# An antibody Fv against Drosophila mRpL10

An arginine near the end of a helix offers a binding partner several things to recognize: a positive charge, a flat guanidinium group that donates hydrogen bonds, and a long aliphatic stem. Such a residue lies in the site examined here, on the large ribosomal subunit protein uL10m (mRpL10) of Drosophila melanogaster.

Target sequence: RGKINIQRPKAPHYERARVVAVTQPKYPELPKAKSCFKTRAERTQQQQENPYNEIIAREVRNWLDHSRLVAFFHLSSITADDIFRVRVQLHKQNLHLKSYGSKIIEQAVKNTRYEAIVPLFHSNHCIVFSPDPEKTAALLRIVRRVPQMVLLGGIVEETMLSRNQLVAYAQMPGLHAVQAQLVQTLSQAPGHLIQQLQAHQNSFVQVLDVHAKNQMNEETPKST

Starting Fv: VH: QVELVQSGAEVKKPGESLKISCKGSGYSFTNYWIGWVRQAPGKGLEWMGIIYPGDSDTEYSPSFQGQVTISADKSISTAYLQWSSLKASDTAMYYCARDELWGYYFDYWGQGTLVTVSS VL: DIALTQPASVSGSPGQSITISCTGTSSDVGGYDYVSWYQQHPGKAPKLMIYEVSNRPSGVSNRFSGSKSGNTASLTISGLQAEDEADYYCSSYTSDSTLYVFGGGTKLTVL

Backbone model:
């Protein structure tokens, strides 16, 4: 968790600075307004929803909304030097490695179509975002050198993909035609996908692989 | 369907250069890793290195770093293993093999290229 | 150049089950689920039999199974047949910066 959380204090300084300036006045000592402000903030937990968490959750929502590629990884024990090198390599390909607390991700995706991804974040994890879905192959190539980052699955063009489907997506010729076919397959069972992920990754991968392979074989029988 | 076809056997003398090839067909060549594996006569398998032909990203085993050059020509779907100066100890069977983009296993293998280096 | 440890040879009679071990460290077999097994008949290229510890590729008999406990992976061949006589190699990802490491190989003899 500490290795994944090295990015928590790296939330945009300008947004944090503005929130801190609003919620933590550089306190004129003991004005009644300061005392009253504290008392009110302590009285309502609903109003005291951690505004820092809401700013970070908004950041996560923004990444999800503007990223055509999102990949989810389980993160084993890794040195700070190694994760930094991975982040630099990924950044060169317009791939953005981020790590957020599970509570923040849950808050970010609440009442969205992505609410079902929350179980992926029960353990140490990281997420890679990119506006460029054609960078999926580059992502997987870079991360395979980092076995501490275990691919769980991803989102491509707003469609959730299993691990095997994401790898197959990255390796297929004629990406646009395959993208349309894959979106059709996954649209049939979004709730099914989520329950499979909650139970076991292997079960989820197996179900989606059968559907994807059937569609790919019908469309491109000689290339597989 | 997926097929890796390697160049023919070579008989060379120490000090000569050599470039052997591995042509992939039946799949998207630029989107899979190609690895090279050596097998000395009567010995086991040794991983030499891999290449991702899509962008020529290449990794070598420490034992072979600087000893060989791995390259690819994606326009003809061909990977290469090259020596600038062969040694008698380079006598071996050399296999190319395909690895999935995300994986650490070789699912398809070439037939092998026997390289014999002797005076 | 640290190889995974395999027995040099194993033998069995037709119909028996045999197991080939592959022992590494926490940096490879023990730490990750990227173990694969290859079968090699004399004069032939290796063939993938098991990947990711226990998965069989399409076309590989269900007589072949894989497992792992601690730092040791195992390939089990049930219902041994004469055609199973070959060399068997394990392989694993390794975090020690070599990416792939093979075992020394095991010669299986069918009596």
């Amino acid at each position: 968790r500490g290795k994944i959380n090295i990015q928590r204090p790296k939330a945009p300084h300008y947004e944090r600075a503005r929130v801190v300036a609003v919620t933590q006045p550089k306190y004129p000592e003991l004005p009644k307004a300061k005392s009253c402000f504290k008392t009110r903030a302590e009285r309502t937990q609903q109003q005291q929803e951690n505004p820092y968490n809401e700013i970070i959750a908004r950041e996560v929502r923004n990444w999800l909304d503007h990223s055509r590629l999102v990949a989810f990884f389980h993160l084993s024990s890794i040195t700070a030097d190694d994760i930094f090198r991975v982040r630099v390599q990924l950044h060169k390909q317009n791939l953005h490695l981020k790590s957020y607390g599970s509570k923040i991700i849950e808050q970010a995706v609440k009442n969205t179509r992505y609410e079902a991804i929350v179980p992926l974040f029960h353990s140490n994890h990281c997420i890679v975002f990119s506006p460029d879905p054609e960078k999926t192959a580059a992502l997987l190539r870079i991360v395979r050198r980092v076995p501490q980052m275990v691919l769980l699955g991803g989102i491509v063009e707003e469609t959730m993909l299993s691990r095997n489907q994401l790898v197959a997506y990255a390796q297929m010729p004629g990406l646009h035609a395959v993208q349309a076919q894959l979106v059709q397959t996954l649209s049939q069972a979004p709730g099914h996908l989520i329950q499979q992920l909650q139970a076991h990754q292997n079960s989820f991968v197996q179900v989606l692989d059968v559907h994807a392979k059937n569609q790919m074989n019908e469309e491109t029988p000689k290339s597989t | 369907q997926v097929e890796l076809v390697q160049s023919g056997a070579e008989v060379k003398k120490p000090g000569e250069s050599l470039k052997i090839s591995c042509k992939g067909s039946g799949y998207s060549f630029t989107n899979y890793w190609i690895g090279w594996v050596r097998q000395a006569p009567g010995k086991g398998l040794e991983w030499m290195g891999i290449i991702y032909p899509g962008d020529s990203d290449t990794e070598y085993s420490p034992s072979f770093q600087g000893q060989v050059t791995i390259s690819a020509d994606k326009s003809i779907s061909t990977a290469y293993l090259q020596w600038s100066s062969l040694k008698a100890s380079d006598t071996a069977m050399y296999y190319c093999a395909r690895d999935e983009l995300w994986g650490y296993y070789f699912d398809y293998w070439g037939q092998g290229t026997l390289v014999t280096v002797s005076s | 150049d640290i190889a995974l440890t395999q027995p040099a040879s194993v033998s069995g009679s037709p119909g028996q089950s045999i197991t080939i071990s592959c022992t590494g460290t926490s940096s490879d077999v023990g730490g990750y689920d990227y173990v694969s097994w290859y079968q090699q008949h004399p004069g032939k290229a290796p063939k993938l039999m098991i990947y990711e510890v226990s998965n069989r590729p399409s076309g590989v008999s269900n007589r072949f199974s894989g497992s792992k406990s601690g730092n040791t992976a195992s390939l089990t061949i049930s219902g041994l047949q004469a055609e199973d006589e070959a060399d068997y190699y394990c392989s694993s990802y390794t975090s020690d910066s070599t990416l792939y490491v093979f075992g020394g190989g095991t010669k299986l003899t069918v009596l």

HC and LC mark the binder's heavy and light chains, and numbering runs sequentially along each chain rather than by an antibody convention. All structures and binding outcomes are computed predictions, and none comes from an experiment. Each step mutates the template, meaning the best design so far, and is judged against it.

## 1. HC Tyr27Ser + HC Tyr32His

When HC Tyr27Ser + HC Tyr32His is introduced into the starting design, predicted binding remains equally poor. Both mutations replace tyrosines in CDR-H1 with smaller polar side chains. The Fv has no reliable placement on the target before or after, so there are no contacts to compare. The starting design remains the template.

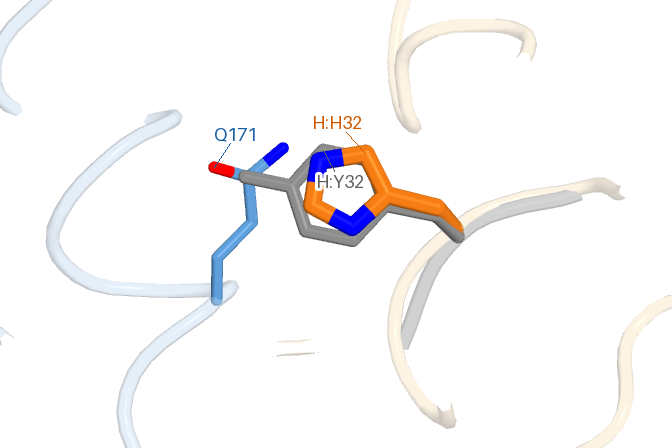
HC Tyr32His near target Gln171, with the old binder overlaid on the new pose, the old side chain gray, the new one orange and the target blue. Dashes in these pictures mark polar contacts in a single prediction; the text follows the consensus of the predictions, so the two can differ.

## 2. HC Ser28Gln + HC Asp55Ala

The binder receives HC Ser28Gln + HC Asp55Ala, and the computed outcome is no change. CDR-H1 gains a longer polar side chain and CDR-H2 loses a negative charge, but the Fv still finds no definite orientation. Neither mutation is kept.

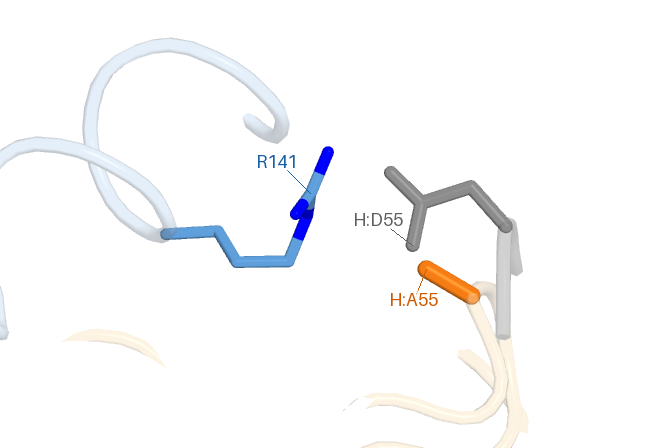
HC Asp55Ala, shown with target Arg141.

## 3. HC Ile50Glu + HC Asp99Gly + LC Asp33Tyr

By the model's reckoning, the HC Ile50Glu + HC Asp99Gly + LC Asp33Tyr variant is a far stronger binder than the template. A well-defined complex now appears. In CDR-H2, HC Glu50 forms a salt bridge with target Arg144, which isoleucine cannot do. In CDR-L1, LC Tyr33 rests against target Pro147, a common pairing of aromatic and proline rings. HC Gly99 makes no persistent contact, though it may change how CDR-H3 bends.

Charge pairing is a plausible contributor, but the mutations arrive together and none can take sole credit. All three enter the template.

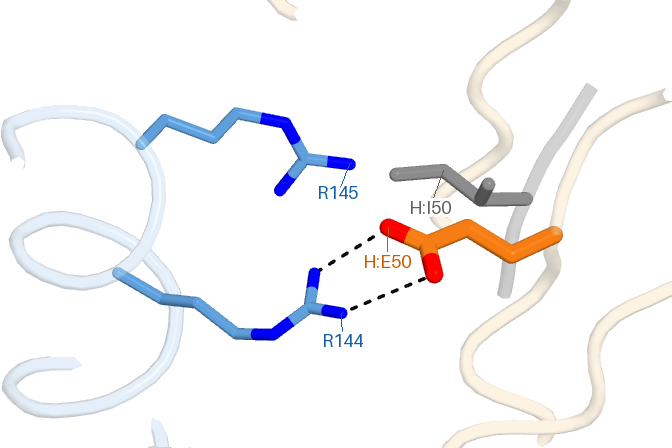
HC Ile50Glu, shown with target Arg144 and Arg145.

## 4. HC Glu50His + LC Ser54Val + LC Thr98Asp

When HC Glu50His + LC Ser54Val + LC Thr98Asp is introduced, predicted binding is greatly weakened. The complex loses its defined arrangement. Histidine cannot supply the negative charge that HC Glu50 offers target Arg144, whereas LC Ser54 in CDR-L2 and LC Thr98 in CDR-L3 have no stable contacts to lose. The missing salt bridge is therefore the likeliest cause, although it is not tested alone. The template stands.

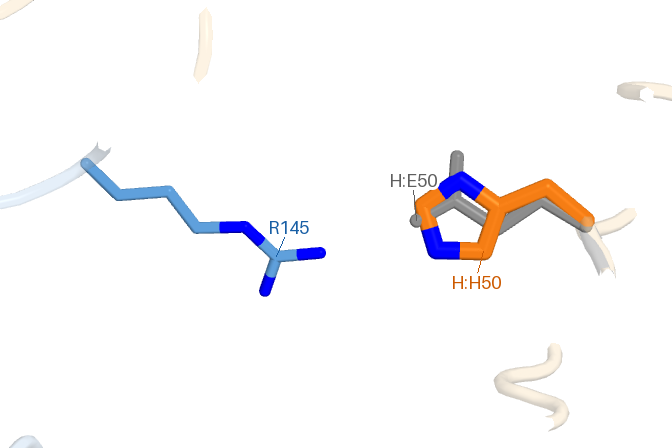
HC Glu50His near target Arg145, with the old binder overlaid on the new pose.

## 5. HC Tyr104Glu + LC Ser95Tyr

The binder receives HC Tyr104Glu + LC Ser95Tyr, and the predicted outcome is a steep decline. In the template, HC Tyr104 of CDR-H3 lies against target Arg144 and hydrogen-bonds to its backbone, while LC Ser95 of CDR-L3 touches target Pro147. The variant cannot be placed reliably. Glutamate removes the aromatic surface, and a bulky tyrosine may crowd the proline, so either could be responsible. Both are discarded.

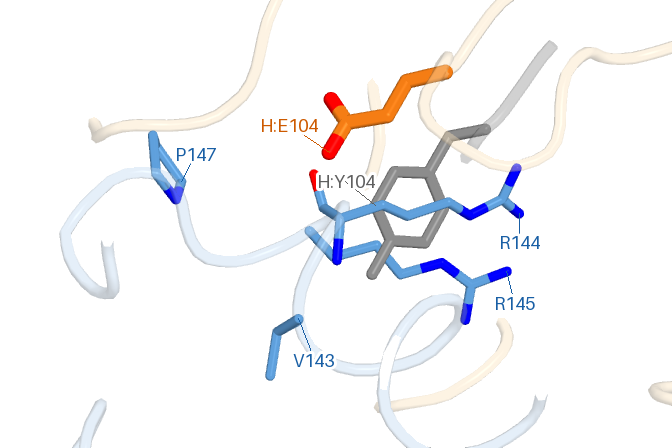
HC Tyr104Glu, shown with target Val143, Arg144, Arg145 and Pro147.

## 6. HC Ser28Thr + LC Tyr33Asp + LC Asn55Glu

As modelled, the HC Ser28Thr + LC Tyr33Asp + LC Asn55Glu variant binds more strongly than the template. The mutated residues do little to explain this. HC Thr28 only grazes target Gln171 and Pro173, as serine does, and LC position 55 in CDR-L2 has no lasting contact in either form. Restoring LC Asp33 gives up that position's packing against target Pro147.

The pose shifts, however. LC Tyr34 now meets Pro147 and hydrogen-bonds to its backbone, while LC Tyr32 leaves target Ser76. The gain may come from this rearrangement, which also shows that LC Tyr33 is dispensable. The variant becomes the template.

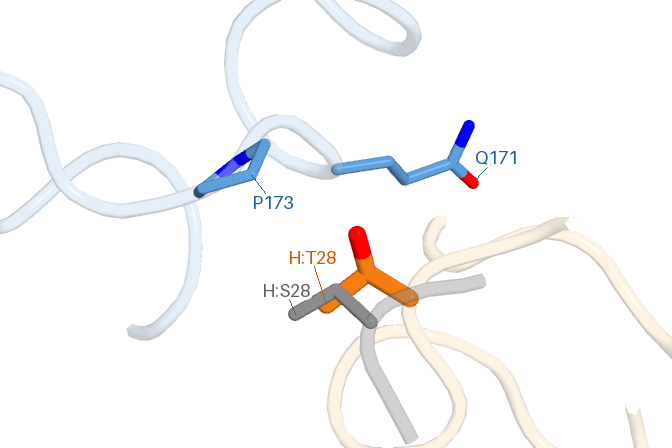
HC Ser28Thr, shown with target Gln171 and Pro173.

## 7. LC Gly31Thr + LC Glu52Asp

When LC Gly31Thr + LC Glu52Asp is introduced, computed binding is essentially unchanged. In CDR-L2, the shorter aspartate preserves the salt bridge to target Arg163, suggesting that either acid can reach it. LC position 31 in CDR-L1 makes no consistent contact before or after. Elsewhere, packing against target Arg141 and Arg145 is added, and HC Asn31 loses a hydrogen bond to the backbone of target Met172. The template is retained.

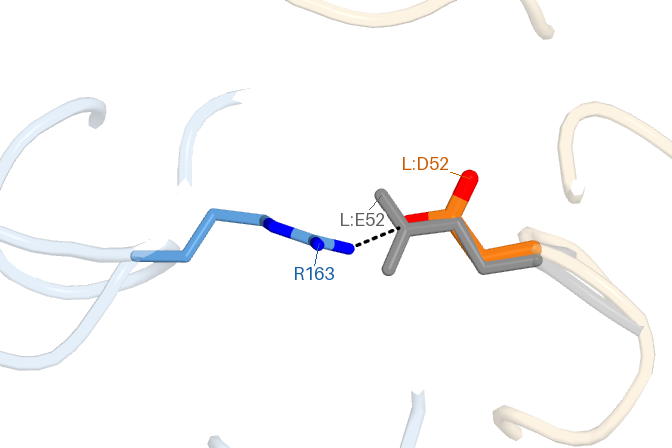
LC Glu52Asp near target Arg163, with the old binder overlaid on the new pose.

## 8. LC Gly31Thr + LC Asp96Arg

The binder receives LC Gly31Thr + LC Asp96Arg, with no appreciable change in predicted binding. LC Thr31 brushes target Ser76. The charge reversal in CDR-L3 falls at a position without sustained contact, which may be why it is tolerated. New packing by HC Asp55 and LC Tyr32 comes alongside the loss of contact between HC Trp102 and target Arg144. The variant is set aside.

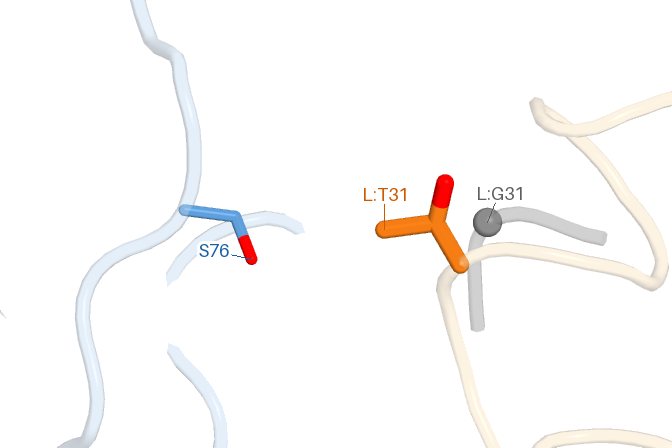
LC Gly31Thr near target Ser76, with the old binder overlaid on the new pose.

## 9. LC Gly31Thr + LC Tyr32Trp + LC Asp96Arg

By the model's reckoning, the LC Gly31Thr + LC Tyr32Trp + LC Asp96Arg variant binds about as well as the template. LC Trp32 covers target Pro147 and Gln148 just as tyrosine does, so the larger ring finds no new partner. The other mutated residues do not engage the target. Hydrogen bonds form and break elsewhere without evident net effect, and the template stays.

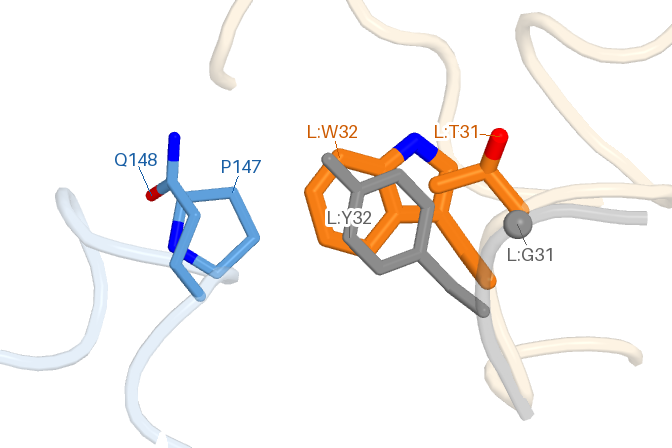
LC Tyr32Trp + LC Gly31Thr near target Pro147 and Gln148, with the old binder overlaid on the new pose.

## 10. LC Gly31Thr

When LC Gly31Thr is introduced alone, predicted binding improves slightly. Threonine lightly touches target Ser76, where glycine has no regular contact. The pose shifts, bringing HC Asp55 against target Arg141 and LC Tyr32 against Ser76. Threonine may restrict the flexibility of CDR-L1, but the same contacts appear in step 8 without benefit, so they explain this small gain only weakly. The mutation joins the template.

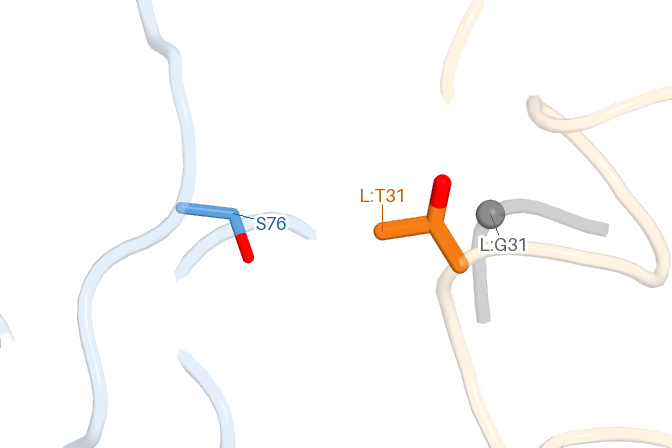
LC Gly31Thr and target Ser76, with the old binder superimposed on the new pose.

## 11. HC Tyr104Phe + LC Asp96Ser

The binder receives HC Tyr104Phe + LC Asp96Ser, and the computed outcome is a decline. Phenylalanine still lies against target Arg144 but lacks the hydroxyl, and the hydrogen bond to the backbone disappears. As the pose moves, HC Leu101 leaves target Arg141 and LC Tyr32 leaves target Ser76. New contacts near the target's C-terminus do not compensate.

Because LC position 96 has no firm contact and tolerates arginine, the missing hydroxyl is the more probable cause. Neither mutation is kept.

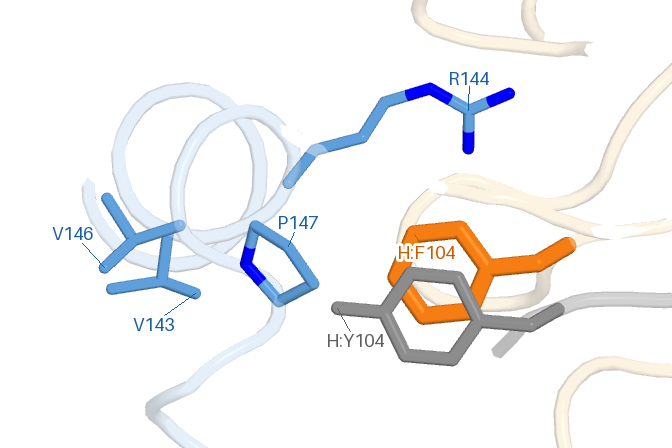
HC Tyr104Phe, shown with target Val143, Arg144, Val146 and Pro147.

## 12. LC Glu55Asn + LC Asp96Arg

As modelled, the LC Glu55Asn + LC Asp96Arg variant is about as good a binder as the template. Neither position holds the target before or after, though LC Ser95 gains contact with target Gln148. The harmless reversion suggests that LC Glu55 contributes little to the gain in step 6. The template is unchanged.

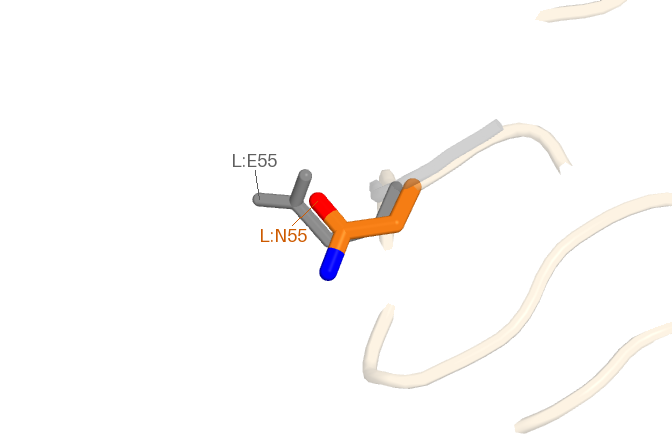
LC Glu55Asn, with no target residue near enough to be drawn.

## 13. HC Trp33Glu + HC Glu50Asn + HC Tyr104Ile

When HC Trp33Glu + HC Glu50Asn + HC Tyr104Ile is introduced, predicted binding is severely weakened. In the template, HC Trp33 of CDR-H1 spreads across target Arg141, Arg144 and Arg145, HC Glu50 pairs with Arg144 and Arg145, and HC Tyr104 holds Arg144 by packing and hydrogen bonding. Without these side chains, no dependable complex emerges.

The individual effects cannot be separated, but a new acid at HC position 33 does not rescue the loss. The arginines appear to need aromatic surfaces as well as countercharge. The variant is rejected.

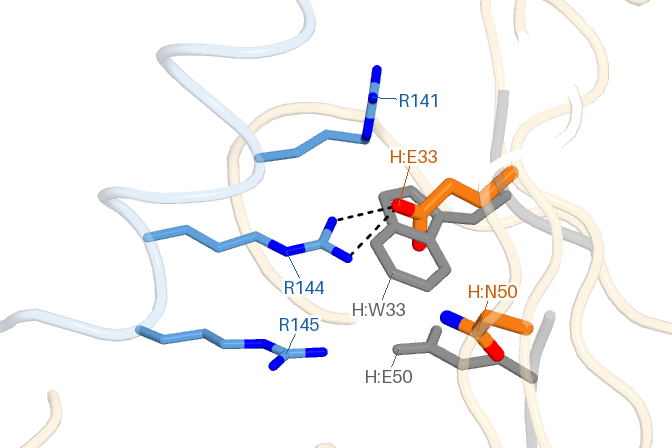
HC Trp33Glu + HC Glu50Asn, shown with target Arg141, Arg144 and Arg145.

## 14. HC Asn31Thr + LC Glu52Asp

The binder receives HC Asn31Thr + LC Glu52Asp, and predicted binding stays about the same. In CDR-H1, HC Thr31 keeps asparagine's packing and hydrogen bond at target Gln171 and adds contact with target Pro173. LC Asp52 retains the salt bridge to target Arg163, but in a shifted pose it also meets the like charge of target Glu219. HC Glu100 gains contacts while HC Asp55 and LC Tyr32 lose some, so the effects may cancel. The template stands.

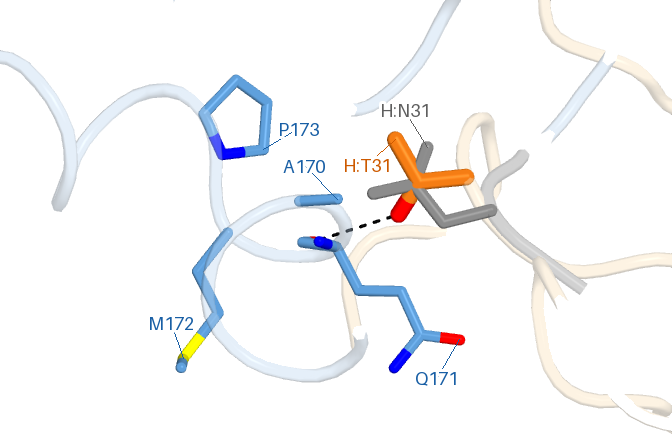
HC Asn31Thr, shown with target Ala170, Gln171, Met172 and Pro173.

## The resulting design

The best design is the template from step 10, predicted to bind far better than the start. It carries HC Ser28Thr + HC Ile50Glu + HC Asp99Gly + LC Gly31Thr + LC Asn55Glu.

Final Fv: VH: QVELVQSGAEVKKPGESLKISCKGSGYTFTNYWIGWVRQAPGKGLEWMGEIYPGDSDTEYSPSFQGQVTISADKSISTAYLQWSSLKASDTAMYYCARGELWGYYFDYWGQGTLVTVSS VL: DIALTQPASVSGSPGQSITISCTGTSSDVGTYDYVSWYQQHPGKAPKLMIYEVSERPSGVSNRFSGSKSGNTASLTISGLQAEDEADYYCSSYTSDSTLYVFGGGTKLTVL

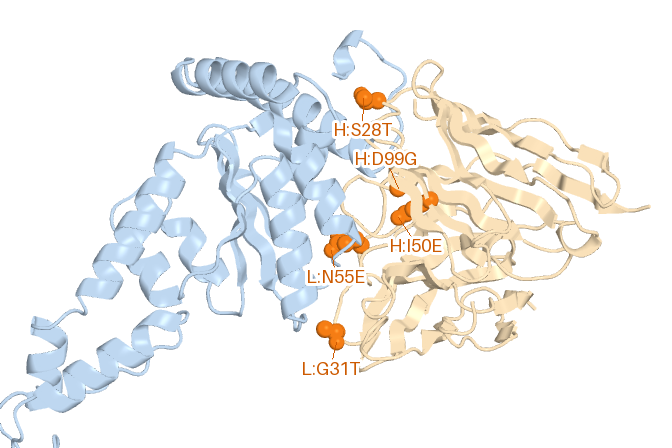
The whole final complex, with the target pale blue, the binder pale orange and side chains that differ from the start as orange spheres.

## What the target asks of a binder

The predictions favor surrounding target Arg144 and its neighbors Arg141 and Arg145 with both acids and aromatic rings. HC Glu50, Asp55 and Asp57 supply salt bridges, while HC Trp33, Tyr52 and Tyr104 supply packing. At HC position 104, tyrosine is preferred, probably because it also bonds to the target backbone.

Beside this cluster, the modelled interface places hydrophobic HC Leu101 and Trp102 against target Leu140 and its surroundings, and HC Asn31 and Tyr32 hydrogen-bond to target Gln171. Target Pro147 is met by the rings of LC Tyr32, Tyr34 and Tyr93, with tryptophan tolerated at LC position 32. Target Arg163 accepts either acid at LC position 52.

The predictions disfavor variants that remove the acid at HC position 50, the tyrosine at HC position 104 or the tryptophan at HC position 33, although each loss is seen only in combination. LC positions 55 and 96 accept changes of charge with little computed effect.